A nanobody against a SufE family protein from Eubacterium

The starting design was a 116-residue nanobody (VHH) that set all three CDR loops against a mostly helical face of its target, a SufE family protein from Eubacterium. All structures and effects on binding described here were computed predictions, not laboratory measurements.

Target sequence: MDTIAEKQTELIELYNGLDDSIMQYEFLLQLAGEVPVPEAAEKSEDTKIHNCQTDSWFIMKQAEGRFYLNVDSDALLIRGVLSIFAYLLDGRTLDEILDTPIDFMEKTTVREQLSISRFSVLSELPDMIYQFCKNQKNHK

Starting nanobody, numbered sequentially rather than by an antibody scheme: EVQLQASGGGLVQAGGSLRLSCAASRSIANFFKLGWYRQAPGKQRELVASITRQGSLKYPDSVKGRFAISRDNAENTVYLQMNSLKPEDTAVYYCNTQPTPFREFWGQGTQVTVSS

The two are predicted to dock like this:
């Protein structure tokens, strides 16, 4: 199976290769409609993304050394961007995630689809993921 | 929903060639990724070839230089040209399409048997 890095490179190339910003916007909306929907019980204040005006959730779990991620948002555009994290990372080992830079937001024009505040909030997610993975490895 | 029909398998002597075809029920022109996989008895399914929408190709070392994936968007068909076949290439071959990163569809598979 492809590595996280290979999947990220392929996605960056696809996104940047779309004809224009309208096509890119529509791609994100398509992802929003296709990403698996989390259980209602998993959408709580504990899994909610802080400082986001639109209710959005980033549900991280670890089982048997593997990372699992479910995402949701009441804003389709945000859900689309969040879904990319799930596409790249869901079911991956903690070690692979910790060894791989998650930088698609910096290497695509996704920032052009987002307000400054939305981009700022979502840009912090890689560090949040790394902190989660480190904490899971350090638990006895 | 995408339906895939793989064909072209059969019995071939070592050193021979086969071309597999995979007909899709709808347009594949804008699909994110297309691929061929194989599974030998008692083994895990493995990638044999893939091609992205942008044309990037991927082959494992075991088949690199011998197999070639291609597509015909007008016929909604994906091909696998297999040359210099070896007994260890014996497997059921499956086509796979990913219209988007989250959605993938599989064909039923076609048997390839390479005799020594």
């Amino acid at each position: 199976m492809d590595t996280i890095a290979e999947k990220q490179t392929e996605l960056i190339e696809l996104y940047n290769g779309l004809d224009d910003s309208i096509m890119q916007y529509e791609f994100l909306l398509q992802l929003a409609g296709e990403v698996p929907v989390p259980e209602a019980a998993e959408k709580s204040e504990d899994t909610k993304i802080h400082n986001c005006q639109t209710d959005s959730w980033f549900i991280m779990k670890q089982a048997e050394g593997r990372f699992y991620l479910n995402v949701d948002s009441d804003a389709l555009l945000i859900r689309g961007v969040l879904s990319i994290f799930a596409y790249l990372l869901d079911g991956r080992t903690l070690d692979e995630i910790l060894d791989t830079p998650i930088d698609f937001m910096e290497k695509t024009t996704v920032r052009e689809q987002l307000s400054i505040s939305r981009f700022s909030v979502l840009s912090e997610l890689p560090d949040m993921i790394y902190q989660f993975c480190k904490n899971q490895k350090n638990h006895k | 929903e995408v339906q895939l029909q793989a064909s072209g398998g059969g019995l071939v002597q070592a050193g021979g060639s086969l071309r597999l075809s995979c007909a899709a029920s709808r347009s594949i022109a804008n699909f994110f990724k297309l691929g061929w996989y194989r599974q030998a008895p008692g083994k895990q399914r493995e990638l044999v070839a893939s091609i992205t929408r942008q044309g990037s190709l991927k082959y494992p070392d075991s088949v690199k230089g011998r197999f070639a994936i291609s597509r015909d968007n007008a016929e909604n068909t994906v091909y696998l040209q297999m040359n210099s076949l070896k007994p260890e290439d014996t497997a059921v071959y499956y086509c796979n399409t990913q219209p988007t990163p989250f959605r993938e569809f599989w064909g039923q598979g076609t048997q390839v048997t390479v005799s020594s």

In CDR3, P101 and F102 lay on a hydrophobic patch around target L31 and Y87, while T100 and R103 met target E34. In CDR1, F32 rested on target L14 and Y87, and K33 formed salt bridges with target D2 and E10. In CDR2, T52 touched target E10, and K58 paired with target D2 and E6. Each variant put substitutions into the working design, the best nanobody up to that point.

Q98R+P101L changed a glutamine with no steady contact and the proline lying on target F27, L31 and Y87. The prediction was that engagement would be enhanced, and this became the working design. L101 kept those contacts and also reached target L11, while R98 found no steady partner. Leucine plausibly filled the patch better, though neither substitution was tested alone.

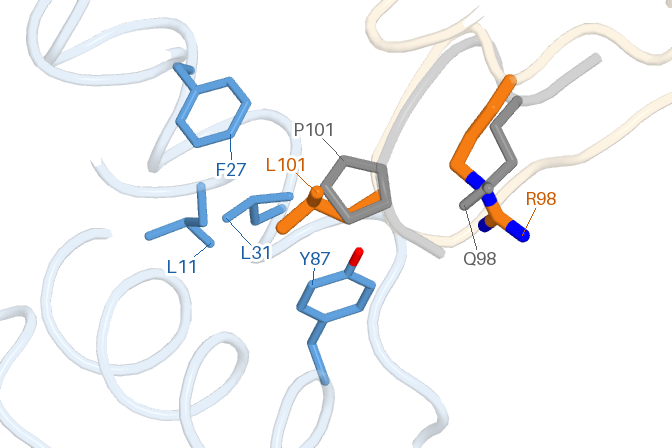
P101L and Q98R with target L11, F27, L31 and Y87, showing old side chains in gray, new ones in orange and target residues in blue. Throughout, dashed lines are the polar contacts of just the one model drawn; a bond that most other predictions lack is treated as absent in the text.

F32T replaced a ring that now touched target E10 and L14. Predicted binding was essentially unchanged, and the substitution was not kept. Threonine still met target L14, suggesting that the ring was dispensable.

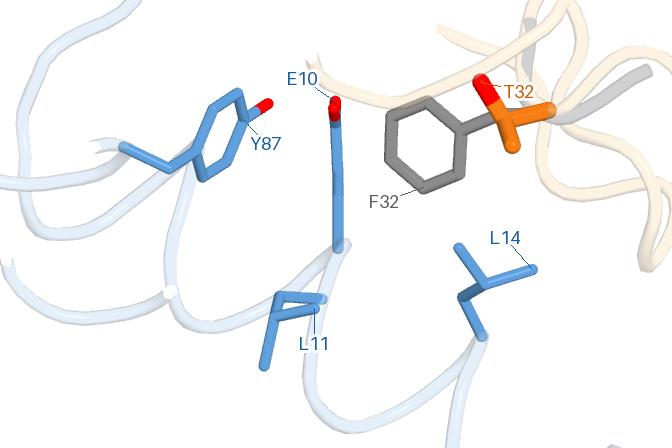
F32T with target E10, L11, L14 and Y87.

K33H+S56Q+F102S altered the lysine paired with target D2 and E10, a CDR2 serine hydrogen-bonded to target E13, and the ring covering target L31, E34, V35, P36, S83 and Y87. The variant was predicted to bind far worse and was dropped. It could not be placed reliably on the target. Losing both a charge and a large hydrophobic group was a likely cause.

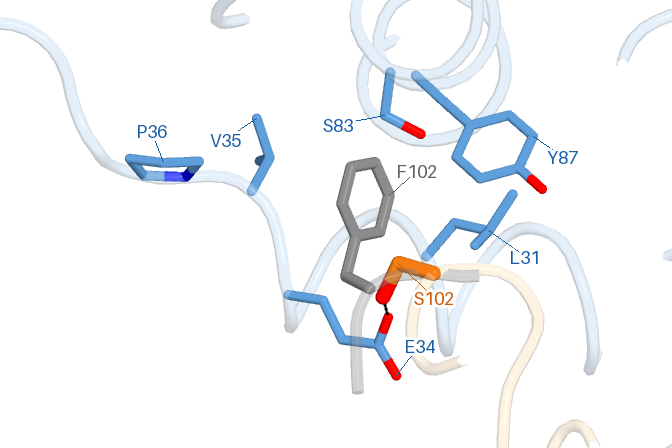
F102S with target L31, E34, V35, P36, S83 and Y87.

K33R+F102I exchanged the same salt-bridging lysine and the same ring. With this pair, the modelled association deteriorated sharply, so neither was kept. No dependable binding position emerged, leaving it unclear whether the longer cation, the smaller hydrophobe or their combination was responsible.

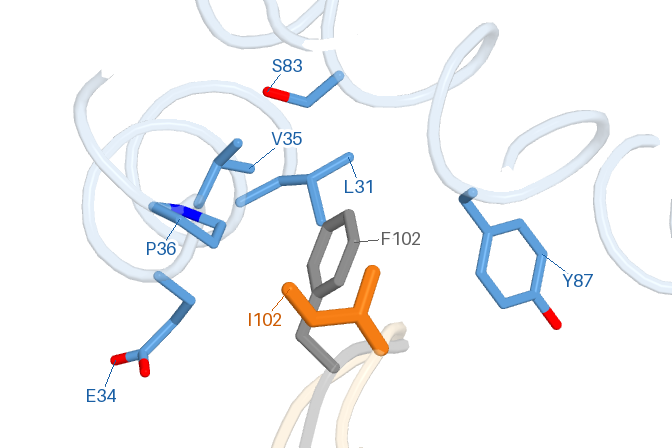
F102I with target L31, E34, V35, P36, S83 and Y87.

F32T+Q54V changed the ring on target E10 and L14 and a CDR2 glutamine lying along target E13, L14 and G17. Engagement was expected to be enhanced, and both substitutions were carried forward. V54 sat on target L14, G17 and L18, binder R53 also reached L18, and T32 only grazed target L14 and F27. Binder K58 lost its bridge to target E6. Since F32T alone had been neutral, the gain probably came from valine suiting this nonpolar stretch.

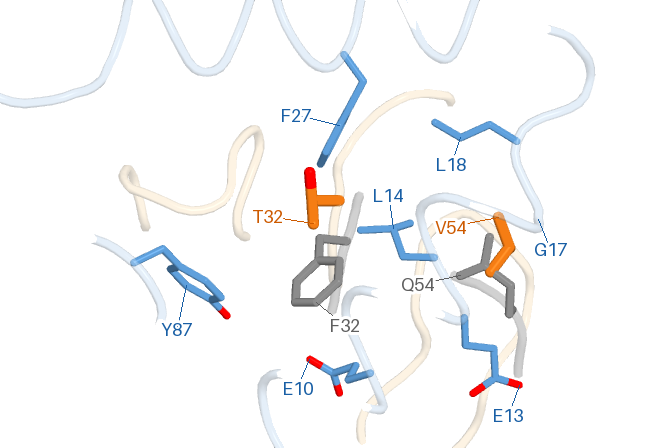
Q54V and F32T with target residues including E13, L14, G17 and L18.

K33R+T52I+P99T changed two residues contacting target E10 and a CDR3 proline that brushed target Q30. Predicted binding was reduced, and the variant was set aside. R33 bridged to target D2 and E10, I52 spread over target E10, E13 and L14, and T99 had no steady partner. Binder R98 gained bonds to target E10 and Y87, but K58 and R103 lost their salt bridges to target D2 and E34. These mixed changes did not clearly explain the decline.

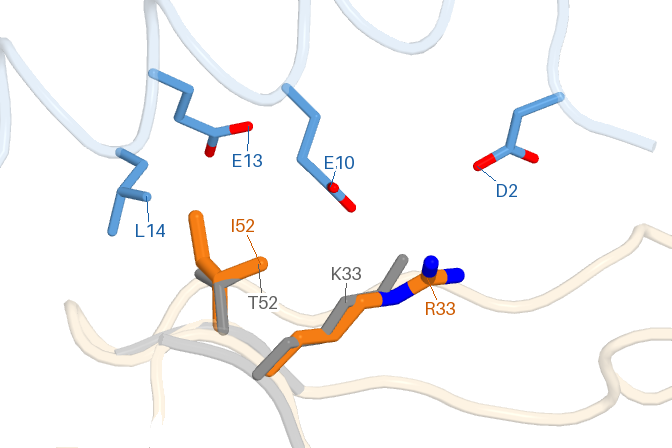
K33R and T52I with target D2, E10, E13 and L14.

L101T replaced the leucine resting on target F27, L31 and Y87. This variant bound far worse in the prediction, so leucine stayed. The complex had no reliable arrangement, probably because a short, polar side chain could not fill the hydrophobic patch.

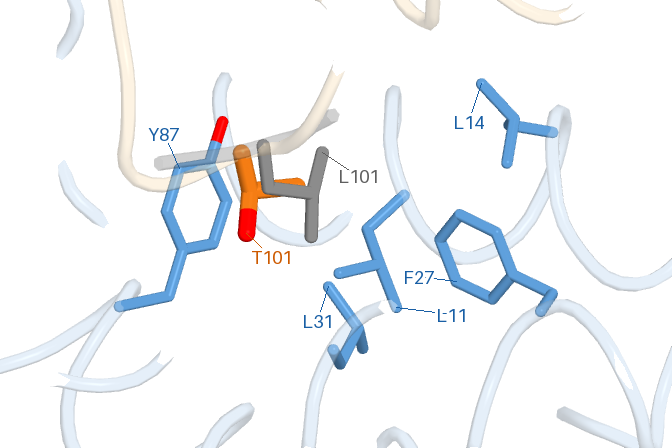
L101T with target L11, L14, F27, L31 and Y87.

T100V swapped a hydroxyl for a methyl on the CDR3 residue lying against target Q30 and E34. The modelled association improved, and valine joined the working design. V100 additionally touched target L31, and the backbone of binder L101 and F102 formed hydrogen bonds to target E34, although R103 lost its salt bridge there. A nonpolar side chain of similar shape seemed to seat the loop better.

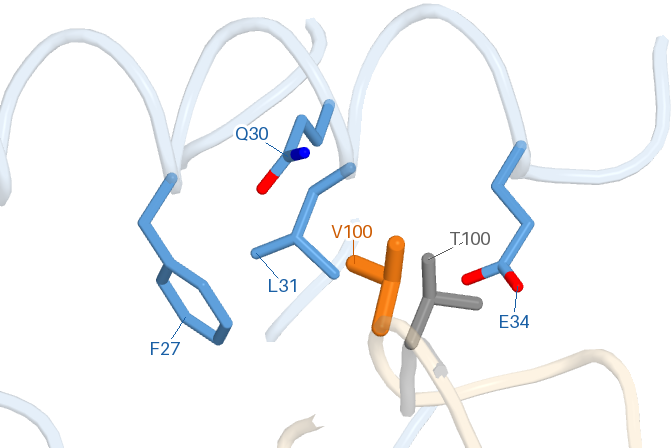
T100V with target F27, Q30, L31 and E34.

V54F+V100T enlarged the valine on target L14 and G17 and reverted the one on target Q30, L31 and E34. Engagement was predicted to be severely impaired, and both valines stayed. F54 touched target L14, G17 and L18, while binder R53 shifted from L18 to L14. T100 hydrogen-bonded to target E34 but left Q30 and L31, and the backbone bonds from binder L101 and F102 disappeared. The reversion likely contributed, but the ring's share was unresolved.

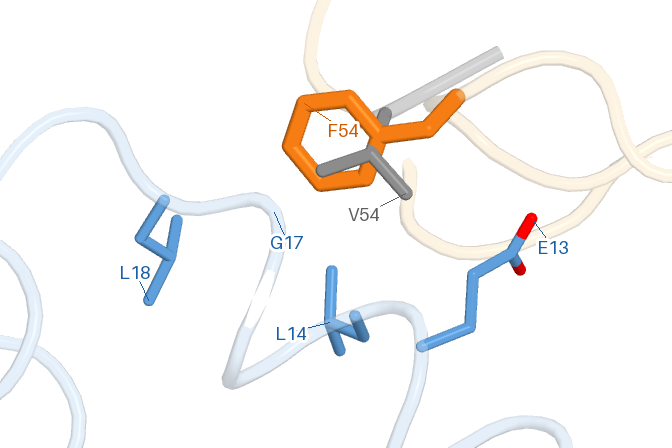
V54F with target E13, L14, G17 and L18.

S56N+F102I changed the serine bonded to target E13 and the ring on the patch around target L31 and Y87. Computed binding was about unchanged, and the working design stood. N56 kept the hydrogen bond, while I102 retained target L31, E34 and Y87, including the backbone bond to E34. A smaller hydrophobe could apparently serve at 102, at least in this background.

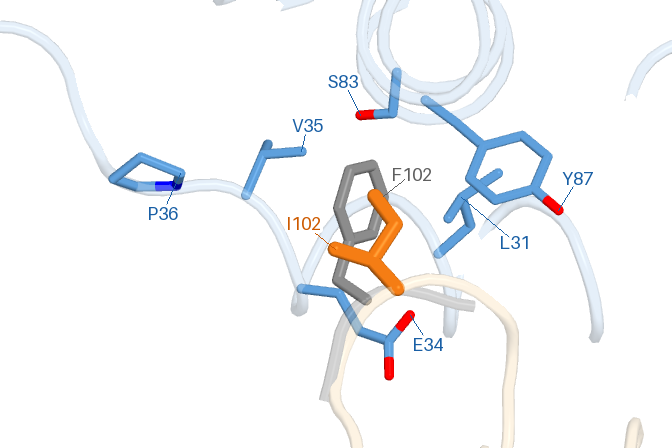
F102I with target L31, E34, V35, P36, S83 and Y87.

R53Y+S56R+F102D changed the arginine on target L18, along with that same serine and ring. The variant was expected to bind far worse and was discarded. No trustworthy pose was found. Aspartate would be a poor match for a hydrophobic patch beside the acidic target E34, though the CDR2 substitutions may also have mattered.

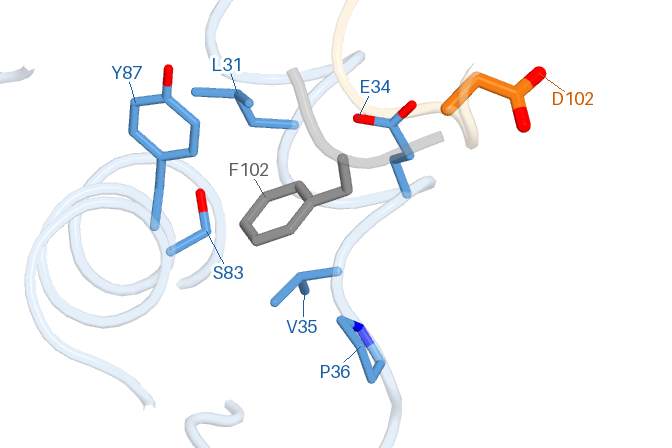
F102D, laid onto the earlier design's pose, with target L31, E34, V35, P36, S83 and Y87.

R53K+S56M+R103A altered residues touching target L18, E13 and E34, respectively. The modelled association seemed to hold, and the variant was not adopted. K53 stayed on target L18, M56 lay against target E10 and E13, and A103 kept the backbone bond to target E34. Binder T52 and F102 lost touch with target E10 and P36, respectively. The arginine side chain at 103 appeared unnecessary.

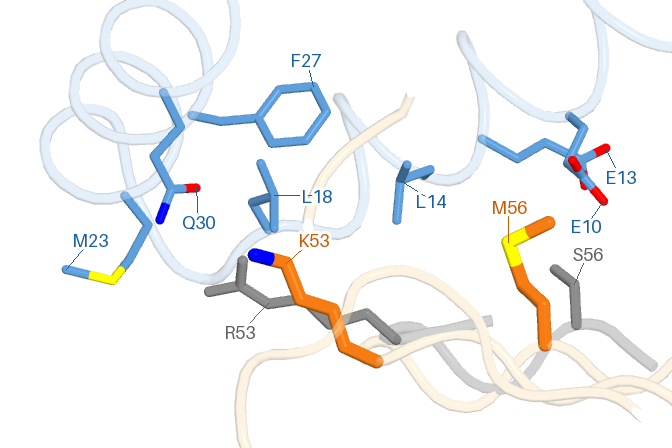
R53K and S56M with target residues including E10, E13, L14 and L18.

T52A+S56E changed the CDR2 threonine on target E10 and the serine bonded to target E13. Engagement was predicted to be greatly impaired, and neither was kept. Both positions lost steady contact, binder K58 lost its bridge to target D2, and F102 left target P36. Glutamate was plausibly repelled by the two nearby target glutamates, and alanine may have been too short to pack.

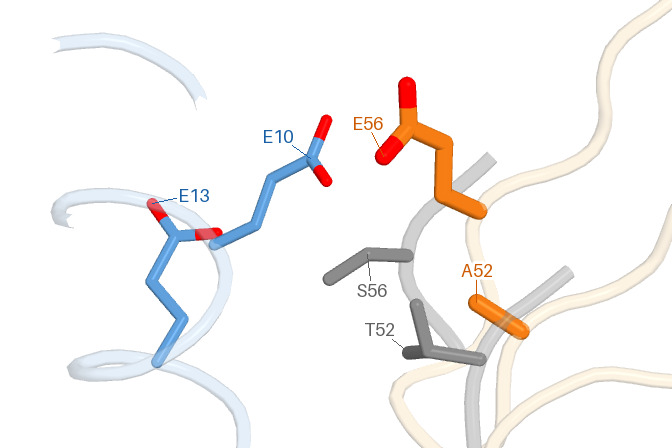
S56E and T52A with target E10 and E13.

R103N replaced the arginine that leaned on target E34 and bonded to it through the backbone. Predicted binding was about the same, leaving the working design as it was. Asparagine kept both interactions and added a hydrogen bond to E34, apparently for little net benefit.

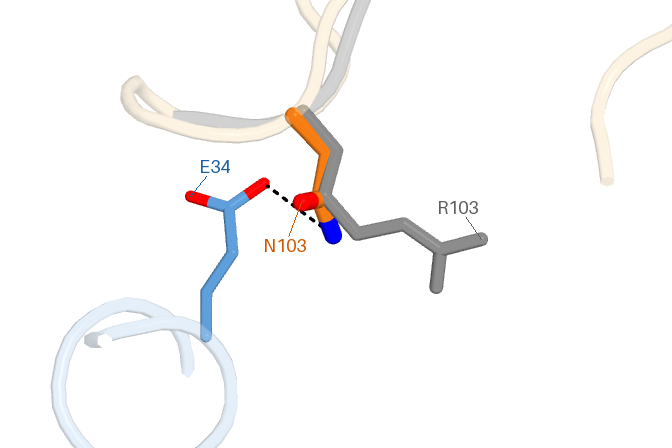
R103N with target E34.

R53K+P99V+R103N changed the arginines on target L18 and E34 and a proline without a steady contact. The variant was predicted to bind better and became the working design. K53 and N103 preserved the old contacts, and V99 just skimmed target E34. Binder R98 gained a salt bridge to target E10 and a hydrogen bond to target Y87, and the V100 backbone bonded to E34. Because R53K and R103N had appeared in neutral variants, removing the proline may have let CDR3 settle, but P99V was never isolated.

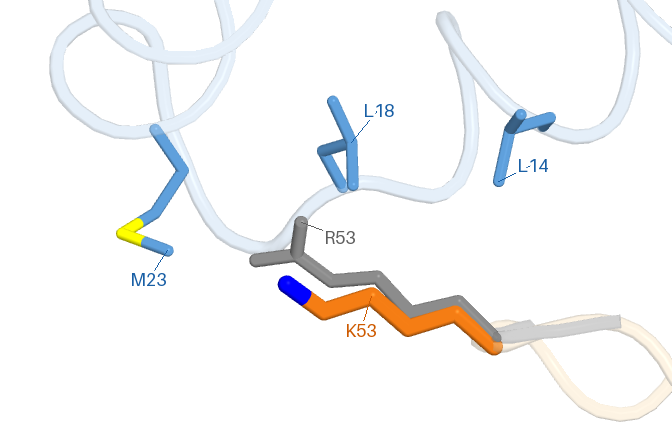
R53K with target L14, L18 and M23.

T32Y+L101N replaced the threonine on target L14 and the leucine among target L11, F27, L31 and Y87. The modelled association deteriorated greatly, and the pair was rejected. The nanobody had no convincing placement. As with L101T, a polar residue in the hydrophobic patch was the likely cause, although tyrosine could have contributed.

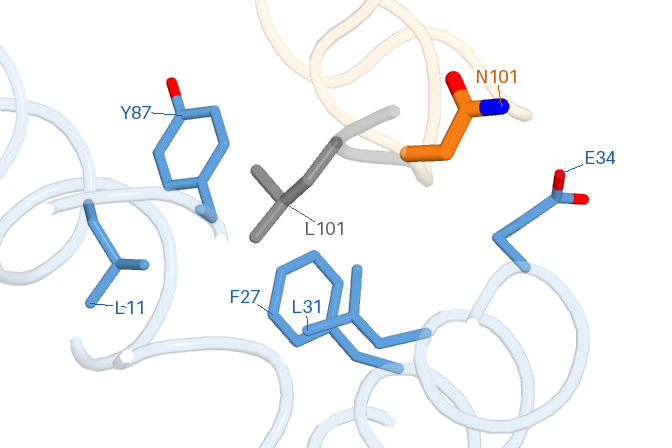
L101N with target L11, F27, L31, E34 and Y87.

The best design overall carried F32T+R53K+Q54V+Q98R+P99V+T100V+P101L+R103N. It was predicted to bind far better than the start, with a confidently modelled interface.

Final sequence: EVQLQASGGGLVQAGGSLRLSCAASRSIANFTKLGWYRQAPGKQRELVASITKVGSLKYPDSVKGRFAISRDNAENTVYLQMNSLKPEDTAVYYCNTRVVLFNEFWGQGTQVTVSS

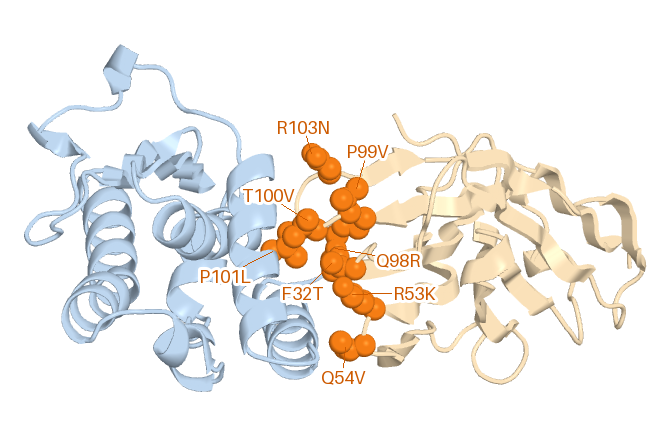
The final complex, with the target in pale blue, the binder in pale orange and side chains that differ from the start as orange spheres.

The predictions favored a hydrophobic CDR3 tip on the target patch around F27, L31 and Y87: valine at 100, leucine at 101 and phenylalanine at 102, where isoleucine was tolerated in one of two settings. The backbone of binder residues 100 to 103 bonded to target E34, and the side chain at 103 mattered little. Valine at binder 54 suited target L14, G17 and L18, while position 32 needed no ring. At the target's acidic edge, the favored design placed K33 and R98 against E10, K58 against D2, and uncharged T52 and S56 beside E10 and E13. The predictions argued against polar residues at binder 101 and, less certainly because those substitutions came in combinations, against polar or charged residues at 102, or an acid at 56 together with a trimmed side chain at 52.